Designing a minibinder against a DUF2314 protein

The target is a DUF2314 domain-containing protein from Bosea, possibly just one domain of it. Its site combines strands, neighbouring loops and a helical stretch.

Target sequence: MNRAIEQARKTLPDFVALYRAGTGERHAVKVAIPYDRGREHIWMNLTAVEGDVFIGRIANAPVHLDNLNRGDSYRTGSAMVSDWNYMSGGQMHGSYTTRVAIKKLSPTQVRELGLKLAPLP

Starting binder: MEEMLKSKVLSEEEIKEGGYTVFRTDFEVEGEKVILYFYVKGKKVKRKYEMNVPEERKEKIKNEVFYLRFPLLDRILKKLQ

This is the structural model for those sequences.
């Protein structure tokens, strides 16, 4: 998992360049948000990038974050980003952490999840 | 160019039913109601869609609603251990 986060962070400037160029759709970043017992990694649908600040809306109801809800506006710096993705050509690009999480799954389980992942850059 | 469908998430719910954890998401897609279920028990997962649309539209709608619901997969993957 940590290696996937490192690769996501290493490629994050490329993702930002794609976002600014208007390439793809449904751009999102996974954000590591601290709480009293650790960090919760949660997806945020991206609405803007200003310098190194990522701005978006929280995509799911958090499990541990009491003061944050699905659909809330959120802002964070690049250091807090743990993954990214976008849709193009019917496939999901990025999602380095998702690819690690599915490695132990059977082909049947992956098909039932419905993932269509593009090759990593 | 693939056309983007006008779609949104209406609600999401996680429930327990008959030993399954059921993740239900309700969508509106081009004015039509669509429901996506994931049924999870142990290492087993199954998807189910409910929609009242012509057969030729179903595959595109399934792809659209699945990607809207992608952020849920992290929680589902934790259940699949």
């Amino acid at each position: 998992m940590n290696r996937a986060i490192e690769q996501a962070r290493k490629t994050l400037p490329d993702f930002v360049a794609l976002y600014r160029a208007g390439t793809g759709e449904r751009h999102a970043v996974k954000v590591a948000i601290p709480y009293d017992r650790g960090r919760e990694h949660i997806w945020m649908n991206l609405t803007a990038v200003e310098g190194d600040v990522f701005i978006g809306r929280i995509a799911n109801a958090p499990v541990h974050l009491d003061n944050l809800n699905r659909g809330d506006s959120y802002r964070t710096g690049s250091a807090m980003v743990s993954d990214w993705n976008y849709m193009s050509g019917g496939q999901m690009h990025g999602s380095y952490t998702t690819r690690v999480a599915i490695k132990k799954l059977s082909p049947t389980q992956v098909r039932e999840l419905g993932l269509k992942l593009a090759p990593l850059p | 160019m693939e056309e983007m469908l006008k779609s949104k998430v209406l609600s999401e719910e996680e429930i327990k039913e008959g030993g399954y954890t059921v993740f239900r998401t309700d969508f509106e897609v081009e004015g039509e109601k669509v429901i996506l279920y994931f049924y999870v028990k142990g290492k087993k997962v199954k998807r189910k869609y409910e929609m009242n649309v012509p057969e030729e539209r179903k595959e595109k709608i399934k792809n659209e609603v699945f990607y809207l619901r992608f952020p849920l997969l992290d929680r589902i993957l934790k259940k699949l251990q």

The 81-residue binder lays its helix across target W43, M87, M92 and L115, while its strands reach target R70 and L113. Every structure and effect here is a prediction, and nothing rests on binding measurements. Each design is compared with the best so far, the incumbent. Replacements are always in the binder.

What does F70K do in the binder's helix? The predicted effect is positive, and this design becomes the incumbent. Phenylalanine rested against target W43, M92, T98 and L115. Lysine instead lies along target M87 and M92 and hydrogen-bonds to N85 and the R26 backbone. Its greasy stem and charged tip probably suit this mixed surface.

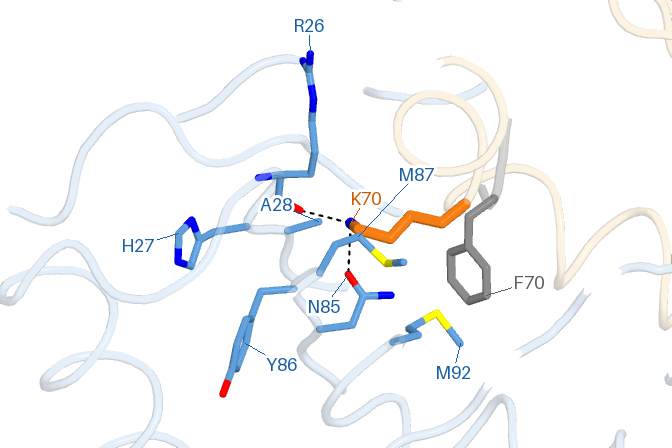
F70K, with the old side chain gray, the new one orange and target residues, including R26, N85, M87 and M92, blue. Each close-up shows one of several predicted models, with close polar atoms joined by dashes; the text follows the consensus of the predictions, so the two can differ.

How do L10D, E64Q, P71L and L77W fare together? The predicted effect is strongly negative. No reliable binding arrangement emerges. E64 had paired with target R26, P71 sat against target W43 and A59, and L77 against target A101, I102 and L105. Tryptophan might crowd that patch, but no single cause can be isolated.

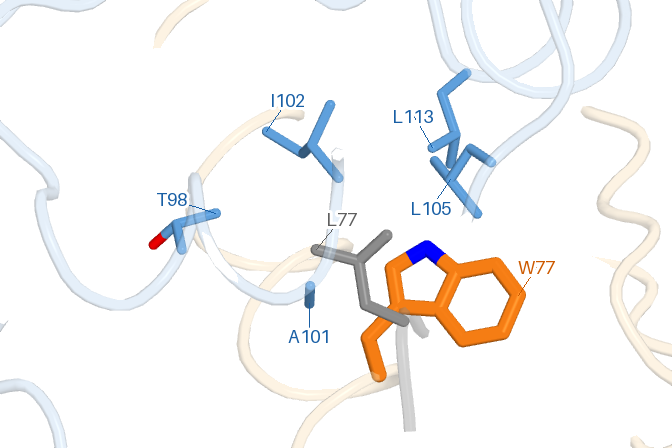
L77W near target A101, I102 and L105, with the variant laid onto the earlier pose.

What about E2R, in the binder's opening loop? Its predicted effect is positive, and it is carried forward. Glutamate had no lasting contact, whereas arginine forms a salt bridge with target E25. Swapping a like charge for an opposite one plausibly explains the gain.

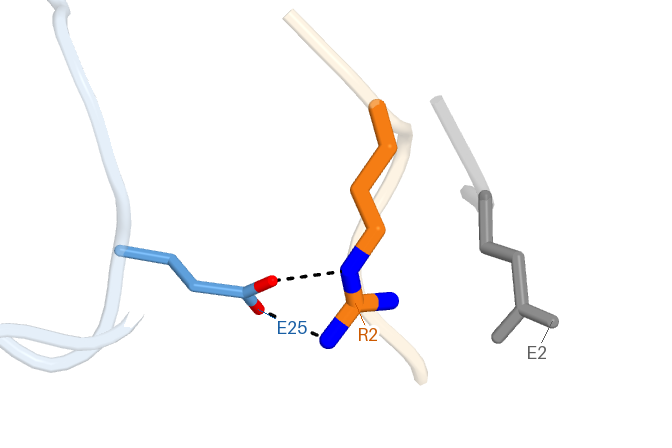
E2R beside target E25, with the old binder laid onto the new pose.

What follows from F38R, F66Y, Y67R and L72V? The predicted effect is heavily negative. The model cannot place this binder with confidence. Strand residue F38 and helix residue F66 had covered target L113, and Y67 lay against target M87. Trading rings for charges may spoil this nonpolar packing.

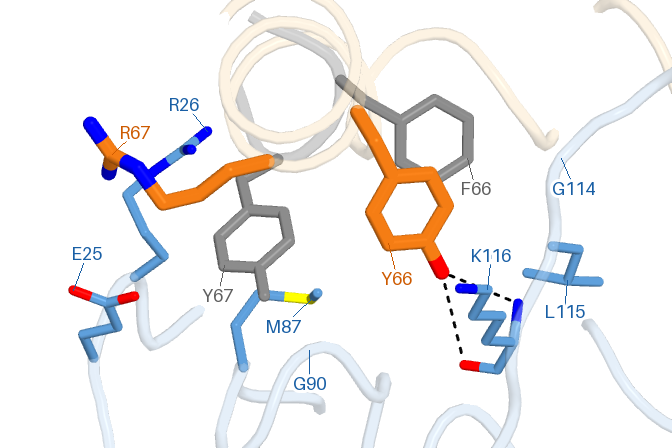
F66Y and Y67R near target E25, R26, M87 and L115.

And M1N, E64W, D74Q and L80N? Their predicted effect is strongly negative. Again the placement is uncertain. E64 and D74 give up the charges that paired with target R26 and K30, though the blame cannot be apportioned.

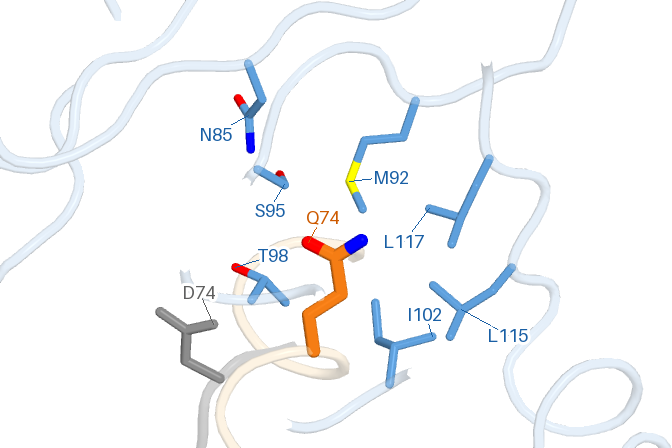
D74Q near target M92, T98 and I102, with the variant laid onto the earlier pose.

How does the binder take V40I, R69F, K70F and R75K? The predicted effect is negative. Position 70 still touches target M92 but loses its hydrogen bonds. F69 gives up bonds to target A59 and N60, and K75 lacks arginine's salt bridge to target E40. Position 40 stays off the interface. The lost polar contacts may together account for the decline.

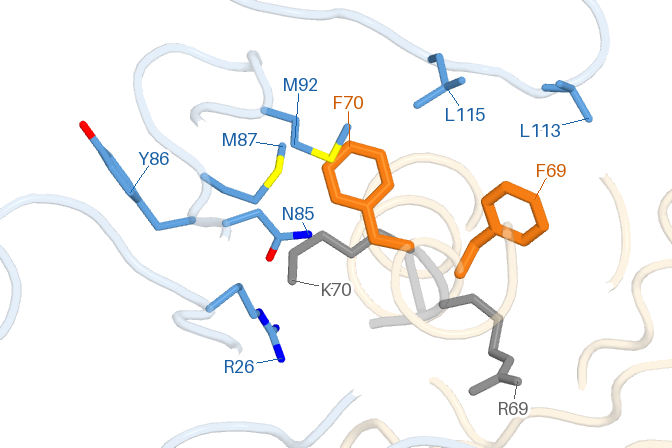
K70F and R69F among target N85, M92, L113 and L115.

What does R69K do alone? Here the predicted effect is negative. Arginine bonded to target N60 and the A59 backbone, while lysine turns to the target's L113 backbone. The charge is unchanged, so arginine's reach and multiple hydrogen-bond donors may be what matter.

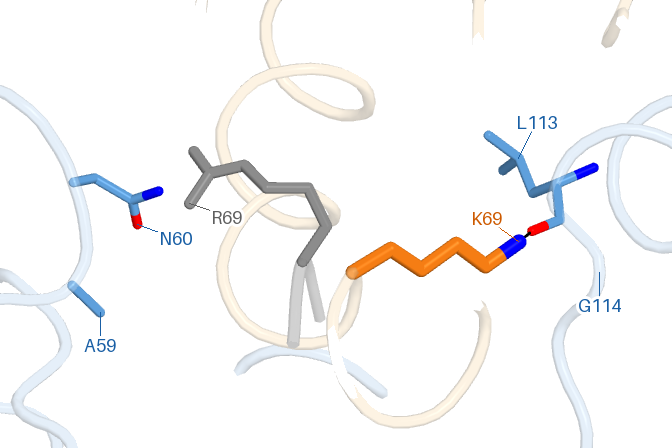
R69K with target A59, N60, L113 and G114.

What comes of M4E, R69Y, K70F and K78A? The combination has a negative predicted effect. Y69 bonds to the target's L113 backbone in place of A59 and N60, and F70 returns to its original nonpolar contacts without lysine's hydrogen bonds. Positions 4 and 78 scarcely engage the target, making the other changes likelier causes.

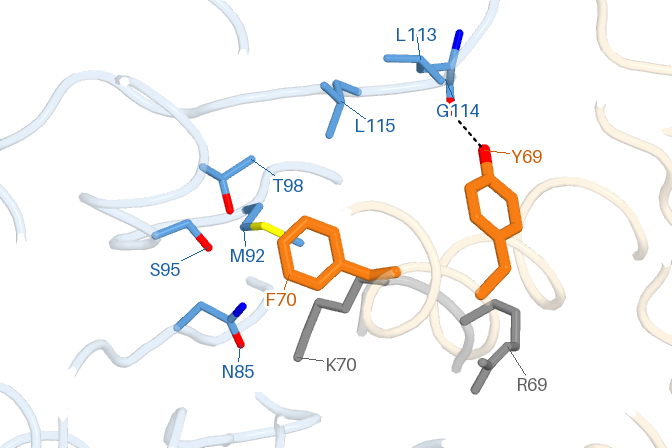
K70F and R69Y near target M92, T98, L113 and L115.

How does V9I, in the first strand, compare? The predicted effect is neutral, so the incumbent stays. Both residues rest against target R70, and the extra carbon seems to add little.

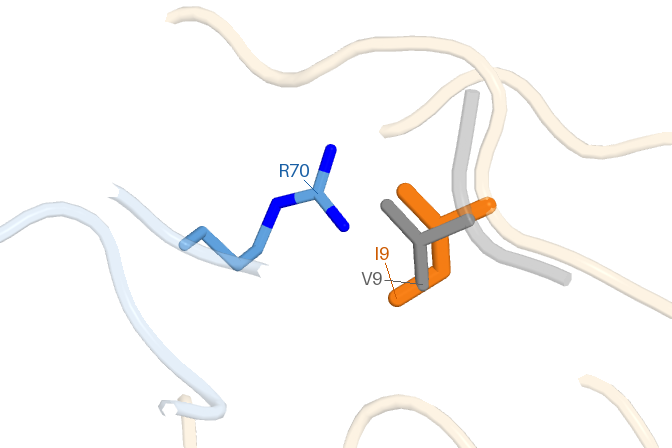
V9I beside target R70.

What happens with L77T, late in the helix? The predicted effect is negative. Threonine touches the same target residues as leucine, A101, I102 and L105, but being smaller and partly polar, it probably covers them less well. Nearby, binder L73 loses contact with target M92 and L115.

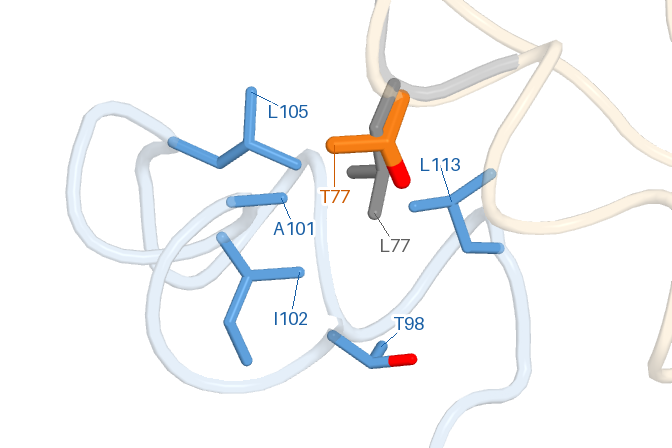
L77T facing target A101, I102 and L105.

What do L10K, K43R, Y67R and R75F bring? A large negative effect is predicted. R67 pairs with target E25, but sits near the like charge of target R26 and loses tyrosine's bond to the G90 backbone. F75 forfeits the salt bridge to target E40. Binder R43 keeps its backbone bond to target Q109, and K10 makes no lasting contact. The losses at 67 and 75 are plausible causes.

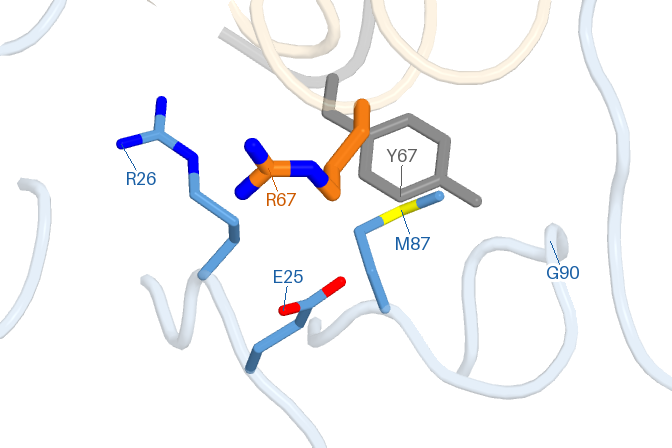
Y67R among target E25, R26, M87 and G90.

How about V9I, K43R, D74V and I76V? The predicted effect is positive, and all four enter the incumbent. V74 rests on target N60, abandoning aspartate's bonds to target K30, W43 and T98. Positions 43 and 76 keep their contacts with target Q109 and L113 respectively, while I9 leaves target R70. Binder F66 gains contact with target M87 and G90. Shedding a charge that is costly to bury might help, but no replacement can claim the credit alone.

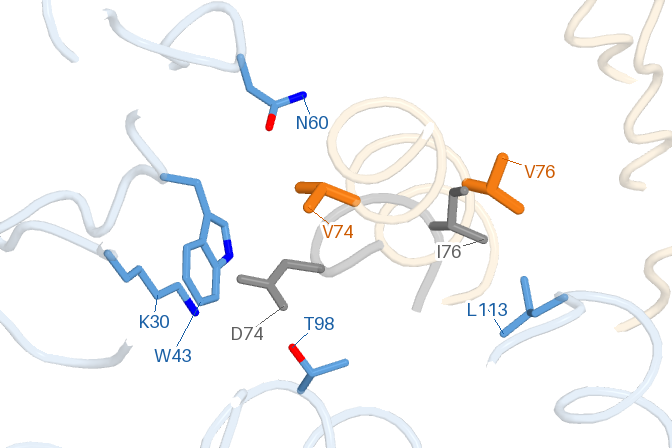
D74V and I76V with target K30, W43, N60, T98 and L113.

Where do E12N, V45G, R47Q and K70M lead? The predicted effect is sharply negative. The binder shifts on the target. N12 loses the salt bridge to target R70, G45 only grazes target Q109, and Q47 retains a backbone link to target E112. M70, lacking lysine's amine, leaves target N85 and R26. Several anchors thus go at once.

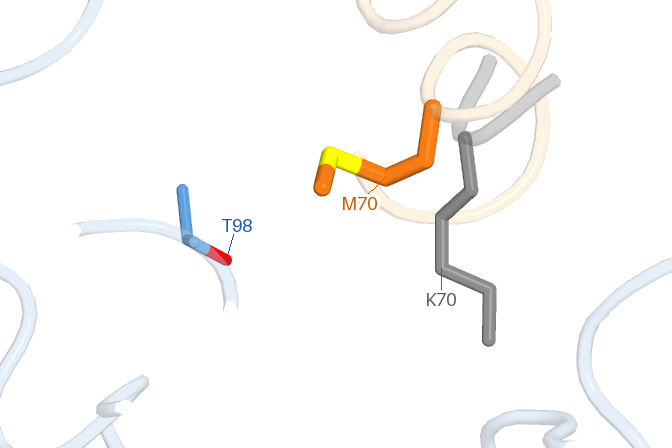
K70M near target T98, with the old binder laid onto the new pose.

What does R69K do in this incumbent? The predicted effect is neutral, and arginine stays. R69 now bonds to the backbone of target L113 and G114, and lysine keeps the L113 bond. Unlike before, there are no bonds to A59 and N60 to lose, which may explain the difference.

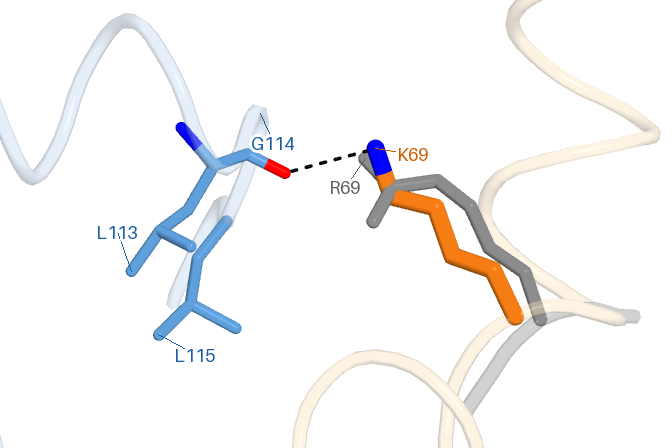
R69K beside target L113, G114 and L115.

How does K70V fare? Its predicted effect is strongly negative. Valine touches target M92 but is too short to follow lysine toward N85 and R26, and its side chain cannot hydrogen-bond. Nonpolar contact alone seems insufficient.

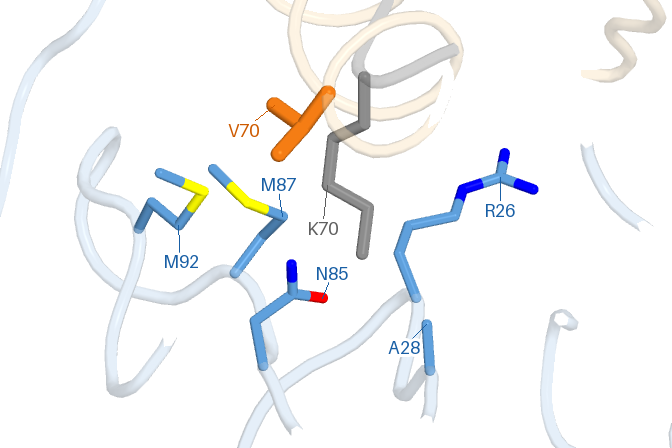
K70V with target R26, N85, M87 and M92.

And K70R? The predicted effect is again strongly negative. Arginine keeps the bond to the target's R26 backbone and the contacts with M87 and M92, but loses N85. Binder F66 also slips off target G90, Q91 and K116. The broad, flat tip probably fits less well than lysine's compact amine.

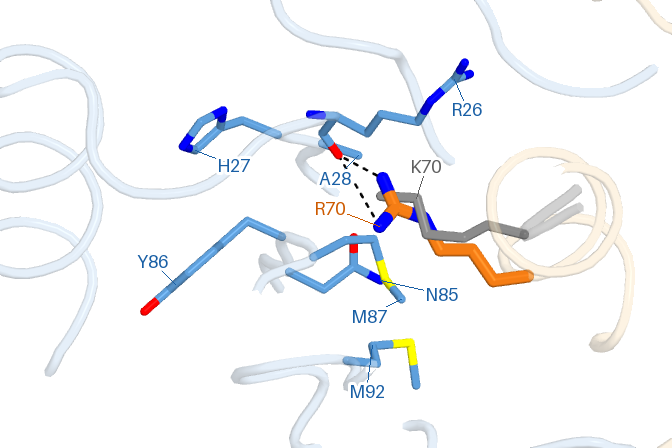
K70R among target R26, N85, M87 and M92.

The best design carries E2R, V9I, K43R, F70K, D74V and I76V. It is predicted to be far better than the start, with a confidently modelled interface.

Best design: MREMLKSKILSEEEIKEGGYTVFRTDFEVEGEKVILYFYVKGRKVKRKYEMNVPEERKEKIKNEVFYLRKPLLVRVLKKLQ

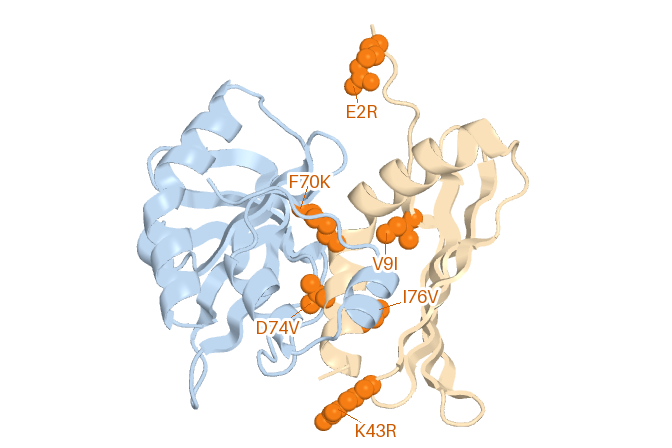
The final complex, with the target pale blue, the binder pale orange and side chains that differ from the start as orange spheres.

The predictions favor, above all, lysine at binder position 70, lying along target M87 and M92 and bonding to N85 and the R26 backbone. Neither a nonpolar side chain nor arginine matches it. Leucine at 77 is preferred to threonine against the target's helical patch around I102. Arginine is the safer choice at 69, and it helps at 2, although its bridge to target E25 is not a steady contact in the final model.

On weaker evidence from combined replacements, the predictions favor keeping aromatic F66 and Y67 near target M87 and G90, nonpolar cover from F38 and V76 on target L113, and acidic E12 opposite target R70. Position 74 need not be charged. Arginine at 67, close to target R26, is best avoided, as is removing several anchoring contacts together.